# Substitutions in a nanobody against a peptidase M41 domain-containing protein

The target was a peptidase M41 domain-containing protein from Actinomycetes.

Target sequence: MTDRIRACAEHEAGHAVVARALGYHVHTIHVGQDGSGYTAWDYSRAPHDHRAAITAAGDVAARTLGTTPYLDLACDDLARFEADHGLEALWSANRLAERLLTLHKTAVFRLASRLTEHRTLTFP

Starting nanobody (the binder), numbered sequentially along the chain: QVQLQESGGGLVQAGGSLRLSCAASGSISSDSSIGWYRQAPGKQRELVAVISGGIATYADSVKGRFTISRDNAKNTVYLQMDSLRPEDTAVYYCNAYDIDNFDVSYWGQGTQVTVSS

A model of the two together, with the target as the first chain:
Amino acid sequence: MTDRIRACAEHEAGHAVVARALGYHVHTIHVGQDGSGYTAWDYSRAPHDHRAAITAAGDVAARTLGTTPYLDLACDDLARFEADHGLEALWSANRLAERLLTLHKTAVFRLASRLTEHRTLTFP
Amino acid sequence: QVQLQESGGGLVQAGGSLRLSCAASGSISSDSSIGWYRQAPGKQRELVAVISGGIATYADSVKGRFTISRDNAKNTVYLQMDSLRPEDTAVYYCNAYDIDNFDVSYWGQGTQVTVSS
């Protein structure tokens, strides 16, 4: 049985953890009742390869944490990735995201649990 | 409370080298993301290099010239800066982000690096 809220929380936690591991401040993480969400971080100040890895990190986290994948959520990130970076960047972005998410897997899980409970987290 | 203290800055001729150190006083998780940032006069602070659990990444402008490393036993992060250029002149800041506790981050007070031509 798929928990849409939990799957979105894992996805958004992936974005947030990779952004923070690459040295960017994360301002807000949100998960909606409909399984929508966002992670707000300093996107405009990041070089292309960091932006690509952070964009890819949502889908990578969802796969890494092992809950049932939510396919519609994964497709949304792929289309955004292609529009922003082109598909040729996908392999290197996934590799960097996977390395960082594997290193910080416990942090992703803990953050996802906080998001499932609170839906919105802000960091000053 | 954790404090970060940078050292190793100074005046150096173009083409020269410096090694910056960031020493932490207090307990910082070995998995924390620790990085170097710089700010030149009239410019915004920019990321230079970051290390998280042995994975190092760099700004494009310093790739191949700068190397970040971490000594967990000494609770210290280093930035080896080689082939220095006048445009590397800036105040260099150390920062630590706790990955397990997103509410926790620390900034050092900075160390001046000046590269003369």
């Amino acid at each position: 049985m798929t928990d849409r809220i939990r799957a979105c929380a894992e996805h958004e936690a992936g974005h947030a953890v990779v952004a923070r591991a690459l040295g960017y401040h994360v301002h807000t993480i949100h998960v909606g009742q409909d399984g929508s969400g966002y992670t707000a971080w300093d996107y405009s100040r990041a070089p292309h390869d960091h932006r690509a890895a952070i964009t890819a990190a949502g889908d990578v986290a969802a796969r890494t944490l092992g809950t049932t994948p939510y396919l519609d959520l994964a497709c949304d990130d792929l289309a955004r990735f292609e529009a922003d970076h082109g598909l040729e960047a996908l392999w290197s972005a996934n590799r960097l995201a996977e390395r960082l998410l594997t290193l910080h897997k416990t942090a992703v899980f803990r953050l996802a649990s906080r998001l499932t409970e609170h839906r919105t987290l802000t960091f000053p | 409370q954790v404090q970060l203290q940078e050292s190793g800055g100074g005046l150096v001729q173009a083409g020269g080298s410096l090694r910056l150190s960031c020493a932490a006083s207090g307990s910082i998780s070995s998995d924390s993301s620790i990085g170097w940032y710089r700010q030149a006069p009239g410019k915004q602070r920019e990321l230079v290099a970051v290390i998280s659990g042995g994975i190092a990444t760099y700004a494009d402008s310093v790739k191949g010239r700068f190397t970040i490393s971490r000594d967990n036993a000494k609770n210290t992060v280093y930035l080896q800066m080689d082939s220095l250029r006048p445009e590397d002149t800036a105040v260099y800041y150390c920062n630590a982000y706790d990955i397990d506790n997103f509410d926790v981050s620390y900034w050092g007070q900075g160390t001046q690096v000046t590269v003369s031509s």

Every structure and binding outcome here was computed, and none was measured.

## Serine 33 to asparagine

In the binder's CDR1, Ser33 lay against the target's Ala21 and hydrogen-bonded to its backbone. The asparagine variant was predicted to bind about as well as the baseline, the best design so far, and was not kept. Asn33 retained the hydrogen bond but not the packing, while several CDR3 contacts rearranged. Either small polar side chain apparently sufficed.

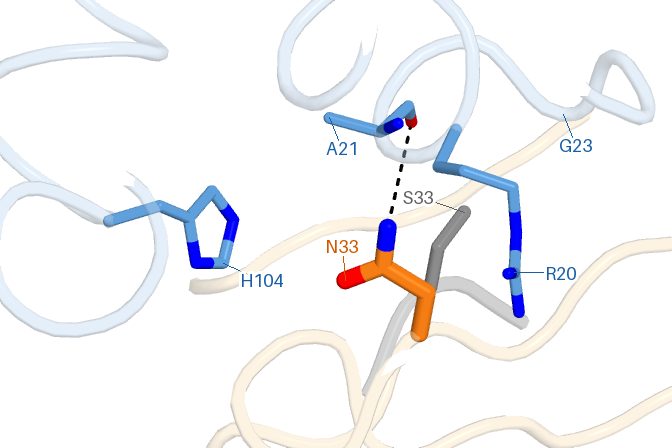
Serine 33 (gray) to asparagine (orange), with target residues Arg20, Ala21, Gly23 and His104 in blue. Each close-up shows one of several predicted models, with close polar atoms joined by dashes; the text follows the consensus of the predictions, so the two can differ.

## Isoleucine 34 to valine

The neighboring CDR1 residue, Ile34, had no consistent contact with the target. Following the substitution, the complex showed essentially unchanged predicted binding, and the baseline stood. Val34 also stayed clear of the target, so the missing methyl group probably mattered little.

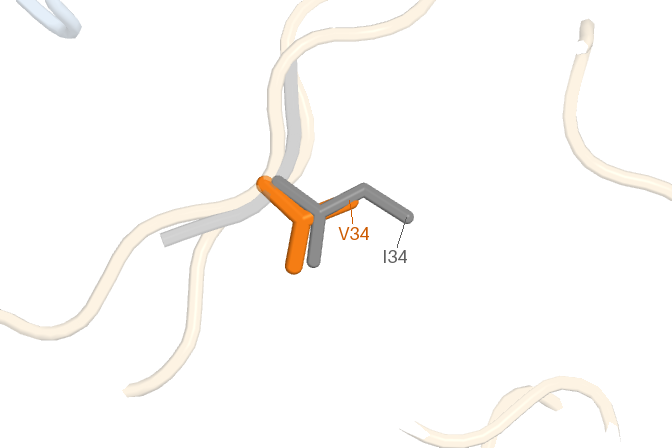
Isoleucine 34 to valine, with no target residue near enough to draw.

## Phenylalanine 102 to leucine

In CDR3, Phe102 nestled among the target's Ala16, Val17, Arg20, Val26, Leu111 and Phe123, and its backbone hydrogen-bonded to Arg20. Leucine made the binder less sticky in the prediction and was dropped. It kept the hydrogen bond but no longer reached Ala16, Val17 or Val26, and binder Asp98 lost its bond to Arg20. The smaller side chain probably underfilled this largely hydrophobic pocket.

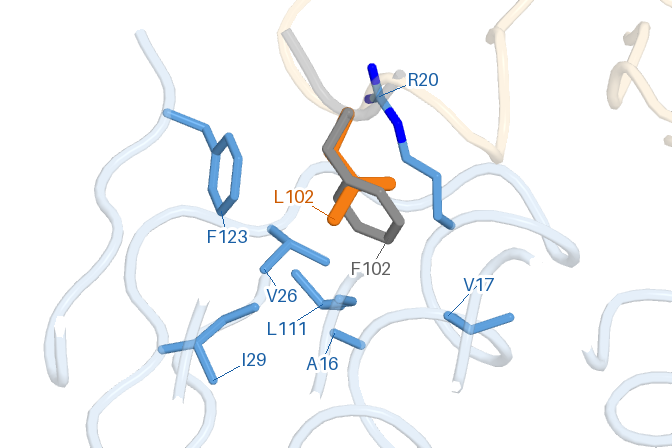
Phenylalanine 102 to leucine, among target Ala16, Val17, Arg20, Val26, Leu111 and Phe123.

## Isoleucine 55 to threonine, tyrosine 97 to glutamine, aspartate 103 to asparagine

Ile55 in CDR2 rested on the target's Arg99 and Leu100. In CDR3, Tyr97 covered target Arg20, Gly23 and Tyr24, while Asp103 formed a salt bridge with Arg114 and touched Phe123. The variant was a worse predicted binder than the baseline and was discarded.

Thr55 lost target Arg99, Gln97 lost Tyr24 but bonded to the Gly23 backbone, and neutral Asn103 gave up the salt bridge. Any of these losses could have contributed.

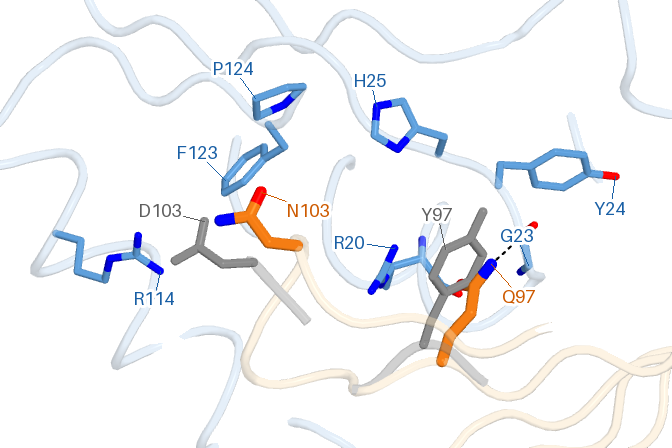
Tyrosine 97 to glutamine and aspartate 103 to asparagine, with target Arg20, Gly23, Tyr24, Arg114 and Phe123.

## Valine 104 to isoleucine

Val104 in CDR3 hydrogen-bonded through its backbone to the target's Arg20. With isoleucine there, the complex showed improved predicted binding, and this variant became the baseline. Ile104 made the same bond and nothing new, so the contacts did not explain the gain. The larger side chain may have helped support the loop.

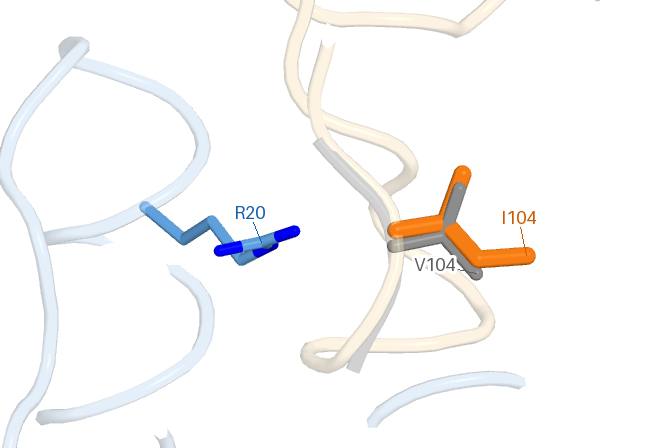
Valine 104 to isoleucine, beside target Arg20.

## Aspartate 31, serine 52 and isoleucine 99, each to phenylalanine

Asp31 in CDR1 only grazed the target's Leu103 and His104. Ser52 in CDR2 hydrogen-bonded to His104, and Ile99 in CDR3 sat against Arg20, Ala21 and His104. These substitutions left the binder far less sticky in the prediction and were rejected. No reliable bound arrangement emerged. The added rings may have crowded the area around target His104, though none could be blamed individually.

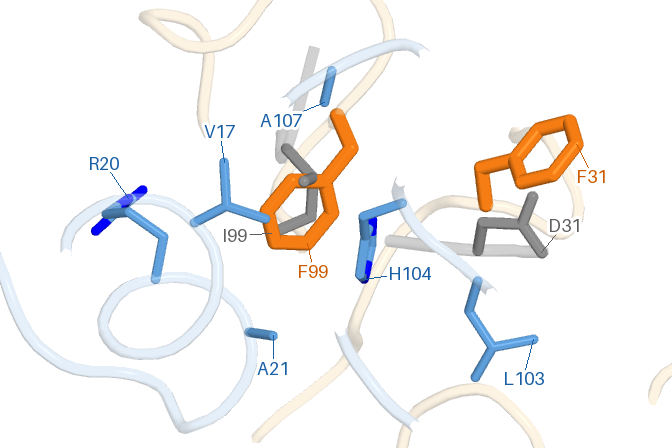
Isoleucine 99 and aspartate 31 to phenylalanine, near target Arg20, Ala21, Leu103 and His104.

## Serine 52 to valine

This substitution changed only Ser52, the binder's hydrogen-bond partner for target His104. The variant was predicted to bind worse than the baseline and was set aside. Val52 touched the target's Ala21 but had no hydroxyl to offer the histidine. The new nonpolar contact seemingly did not repay the lost bond.

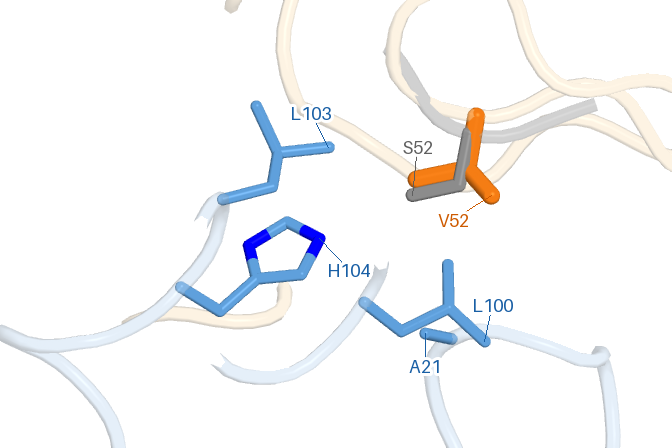
Serine 52 to valine, with target Ala21, Leu100, Leu103 and His104.

## Isoleucine 55 to tryptophan, tyrosine 97 to glutamine, aspartate 103 to glutamate

Binder Ile55 contacted target Arg99 and Leu100, and Tyr97 spanned Arg20, Gly23 and Tyr24. In the current baseline, Asp103 merely brushed target Arg20, Phe123 and Pro124. Following these substitutions, predicted binding was severely impaired, and the baseline stayed.

Glu103 formed a salt bridge with target Arg114 and met Phe123, but Trp55 retained only Arg99, and Gln97 only Arg20. The lost packing may have outweighed the added charge pair.

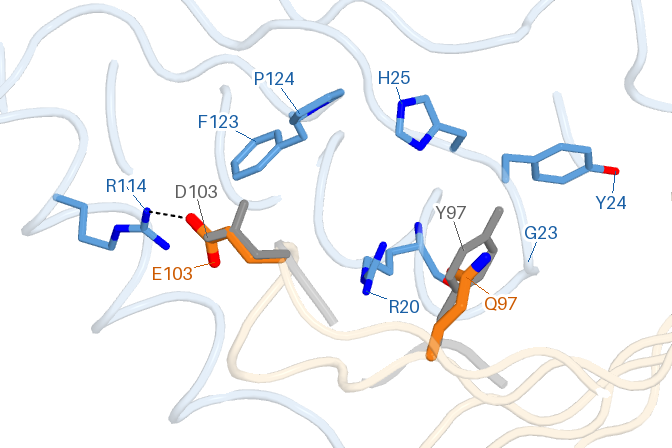
Tyrosine 97 to glutamine and aspartate 103 to glutamate, with target Arg20, Gly23, Tyr24, Arg114 and Phe123.

## Glycine 53 to tyrosine, aspartate 98 to threonine

Gly53 in CDR2 lay just within reach of target Leu103, and the backbone of Asp98 in CDR3 bonded to Arg20. The pair of substitutions made the modelled binder less sticky and was not adopted.

Thr98 kept the bond and Tyr53 settled against target Leu103 and His104, but binder Ile55 came away from Leu100. Replacing flexible glycine may have distorted CDR2, although the threonine's effect could not be separated.

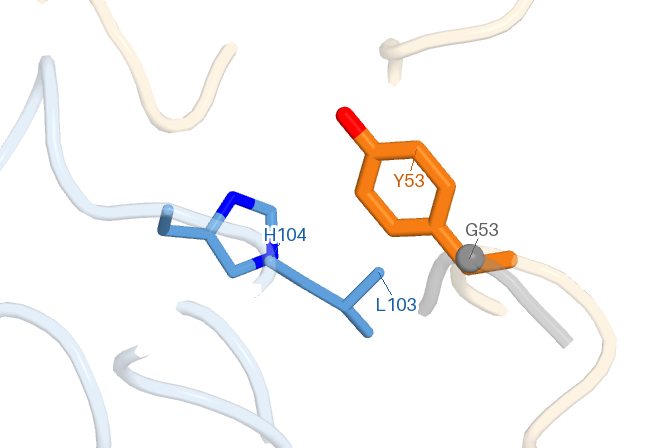
Glycine 53 to tyrosine, beside target Leu103 and His104.

## Serine 105 to aspartate

Ser105 in CDR3 made only glancing contact with the target's Arg20. The aspartate variant was a poorer predicted binder than the baseline and was dropped. Asp105 formed no salt bridge with the arginine, and binder Asp98 lost its backbone bond to it. Another negative charge may have unsettled an already acidic loop.

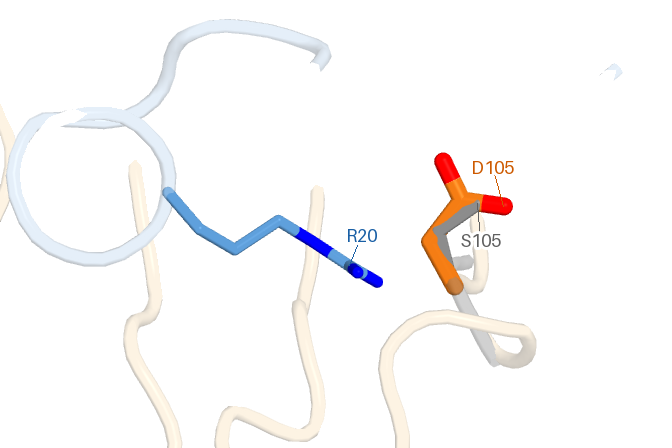
Serine 105 to aspartate, near target Arg20.

## Isoleucine 55 to proline, tyrosine 97 to tryptophan, aspartate 100 to asparagine

Binder Ile55 leaned on target Arg99 and Leu100, Tyr97 lay over Arg20, Gly23 and Tyr24, and Asp100 in CDR3 skimmed Ala107 and Arg110. After the substitutions, the complex showed impaired predicted binding, so none was kept.

The binder shifted on the target. Trp97 now met Arg20, His104 and Ala107, Asn100 bonded to Arg110, and Pro55 hardly reached the surface. The binder's framework residues Tyr37 and Leu47 lost their hold on target Gly23 and Tyr24, suggesting that the new contacts came at the expense of a better fit.

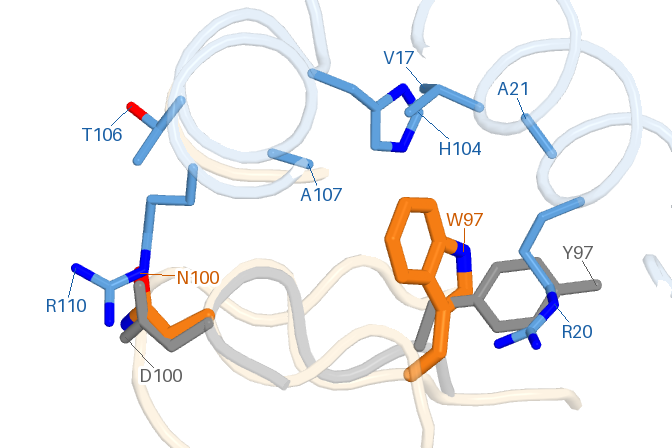
Tyrosine 97 to tryptophan and aspartate 100 to asparagine, with the old binder laid onto the new pose near target Arg20, His104, Ala107 and Arg110.

## Aspartate 31 to serine, aspartate 100 to threonine

Both binder aspartates were peripheral, Asp31 near target Leu103 and His104, and Asp100 near Ala107 and Arg110. Replacing them left the binder about as sticky as before in the prediction, and the baseline was retained.

Ser31 remained marginal. Thr100 bonded through its backbone to target Arg110, and binder Asn101 gained bonds to Arg110 and Arg114. Some packing on target Ala21, Gly23 and His50 disappeared, perhaps offsetting those gains.

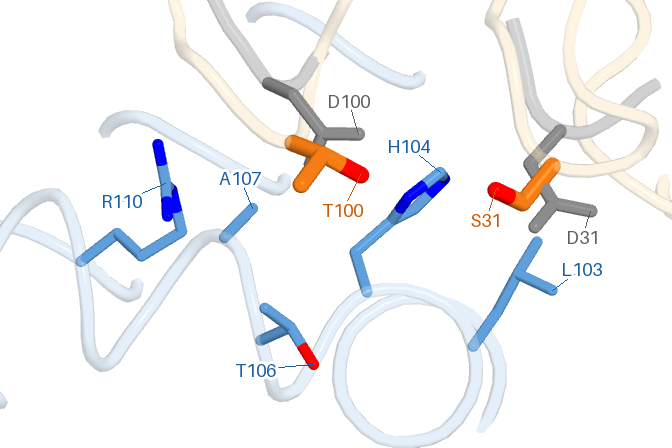
Aspartate 100 to threonine and aspartate 31 to serine, with target Leu103, His104, Ala107 and Arg110.

## Tyrosine 97 to glutamate

Here the binder's Tyr97, which contacted target Arg20, Gly23 and Tyr24, was replaced on its own. The variant was predicted to bind far worse than the baseline and was rejected.

Glu97 stayed against Arg20 and even formed a salt bridge with it, though it lost Gly23 and Tyr24. The contacts alone hardly explained so large a drop. Stripping water from a carboxylate, next to the binder's own Asp98, may have cost more than the bridge returned.

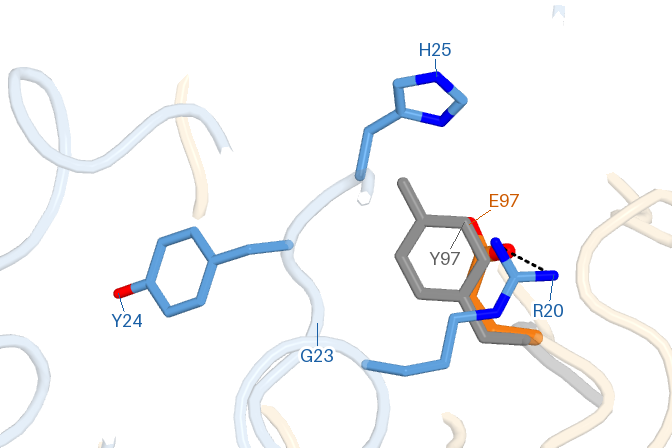
Tyrosine 97 to glutamate, with target Arg20, Gly23, Tyr24 and His25.

## Serine 52 to glutamine, phenylalanine 102 to leucine

Binder Ser52 bonded to target His104, while Phe102 filled the pocket between Val17, Leu111 and Phe123. Following both substitutions, predicted binding fell sharply, and the variant was discarded. The binder could not be placed with confidence. Leucine alone had done less harm in an earlier baseline, so the long glutamine probably added to the damage.

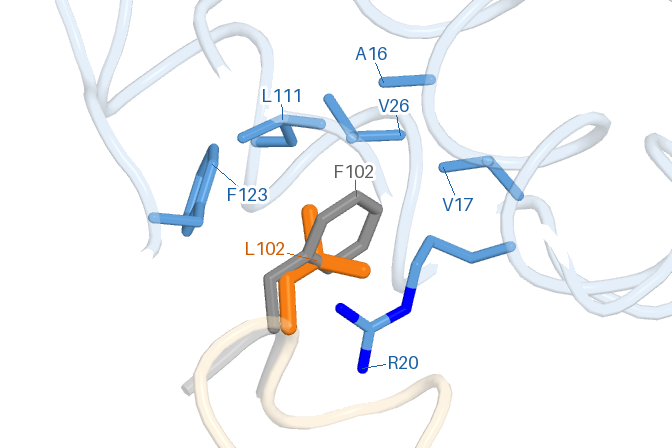
Phenylalanine 102 to leucine, with target Ala16, Val17, Arg20, Val26, Leu111 and Phe123.

## Aspartate 98 to serine, aspartate 103 to glutamate

The binder's Asp98 held target Arg20 through its backbone, and Asp103 was only loosely near Arg20, Phe123 and Pro124. These substitutions rendered the binder stickier in the prediction, and both entered the baseline.

Ser98 preserved the backbone bond with one less charge in the loop. The longer Glu103 formed a salt bridge with target Arg114 and rested on Phe123, while binder Tyr97 gained bonds to the Arg20 and Gly23 backbones. Glutamate's reach plausibly helped, but it was never tested alone and had also appeared in a much poorer variant.

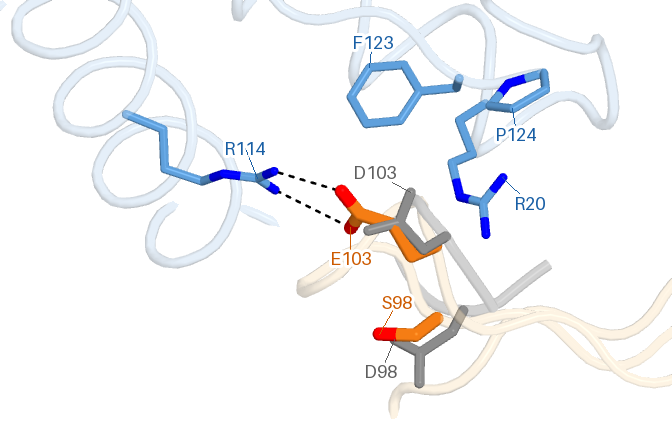
Aspartate 103 to glutamate and aspartate 98 to serine, with target Arg20, Arg114, Phe123 and Pro124.

## Alanine 56 to threonine, tyrosine 97 to lysine, serine 105 to tyrosine

Ala56 in CDR2 had no lasting target contact. Binder Tyr97 lay on target Arg20 and bonded to the Arg20 and Gly23 backbones, while Ser105 grazed Arg20. The variant was a better predicted binder than the baseline and replaced it.

Thr56 and Tyr105 added no firm contacts, and Lys97 kept only the packing on Arg20. Elsewhere, binder Ser33 re-engaged target Ala21, and the backbone of binder Arg45 bonded to the target's own Arg45. The substituted residues' contacts did not explain the gain, which may have come from better overall seating.

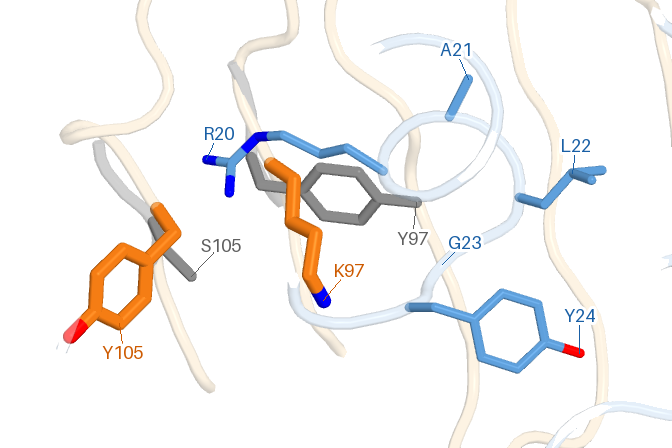
Tyrosine 97 to lysine and serine 105 to tyrosine, with target Arg20, Ala21, Gly23 and Tyr24.

## Serine 33 to lysine, lysine 97 to arginine, phenylalanine 102 to leucine

Binder Ser33 touched and hydrogen-bonded to target Ala21, Lys97 lay along Arg20, and Phe102 occupied the hydrophobic pocket. With these substitutions, the complex showed greatly impaired predicted binding, and the baseline stood. No trustworthy placement was found. An underfilled pocket and bulky positive groups near target Arg20 and Ala21 may both have contributed.

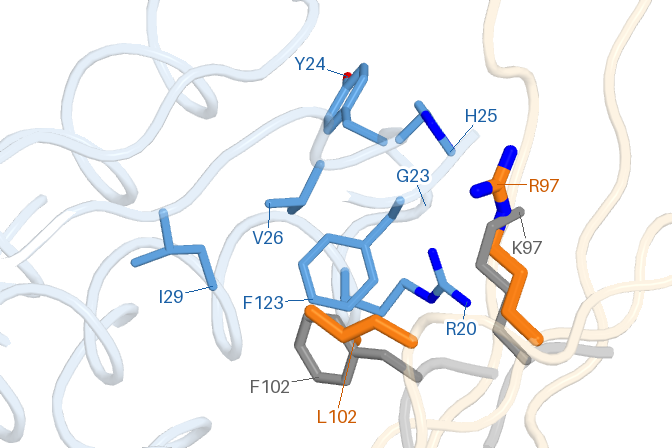
Phenylalanine 102 to leucine and lysine 97 to arginine, with target Arg20, Gly23, Tyr24, Val26 and Phe123.

## The resulting design

The best design carried alanine 56 to threonine, tyrosine 97 to lysine, aspartate 98 to serine, aspartate 103 to glutamate, valine 104 to isoleucine and serine 105 to tyrosine. It was predicted to bind far better than the starting nanobody, with a confidently modelled interface.

Final sequence: QVQLQESGGGLVQAGGSLRLSCAASGSISSDSSIGWYRQAPGKQRELVAVISGGITTYADSVKGRFTISRDNAKNTVYLQMDSLRPEDTAVYYCNAKSIDNFEIYYWGQGTQVTVSS

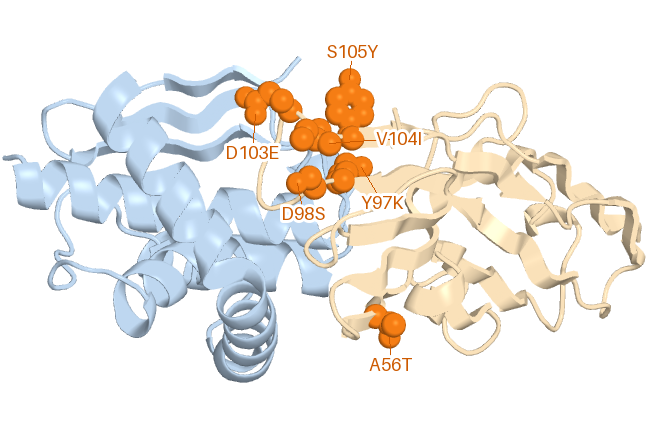
The whole final complex, with the target pale blue, the binder pale orange and side chains that differ from the start as orange spheres.

## What the predictions favored for this target

The interface centered on the target's helical Arg20, held by backbone hydrogen bonds from binder positions 98, 102 and 104. The predictions favored phenylalanine over leucine at 102 to fill the adjoining pocket, isoleucine over valine at 104, and serine at 52 to bond with target His104. Serine or asparagine at 33 suited target Ala21.

Binder Ile55 and Ile99 supplied nonpolar packing and were replaced only in combinations, all unfavorable. Framework residues Tyr37, Leu47 and Lys63, never varied, engaged target Gly23, Tyr24 and Asp49. Glu103, paired with target Arg114, was favored together with Ser98, as was Lys97 together with Thr56 and Tyr105.

The predictions disfavored glutamate at 97 and aspartate at 105, despite the nearby arginine, and combinations that added bulk around target His104. A new salt bridge or hydrogen bond did not by itself ensure better predicted binding, so the pocket and the existing fit were the features to protect.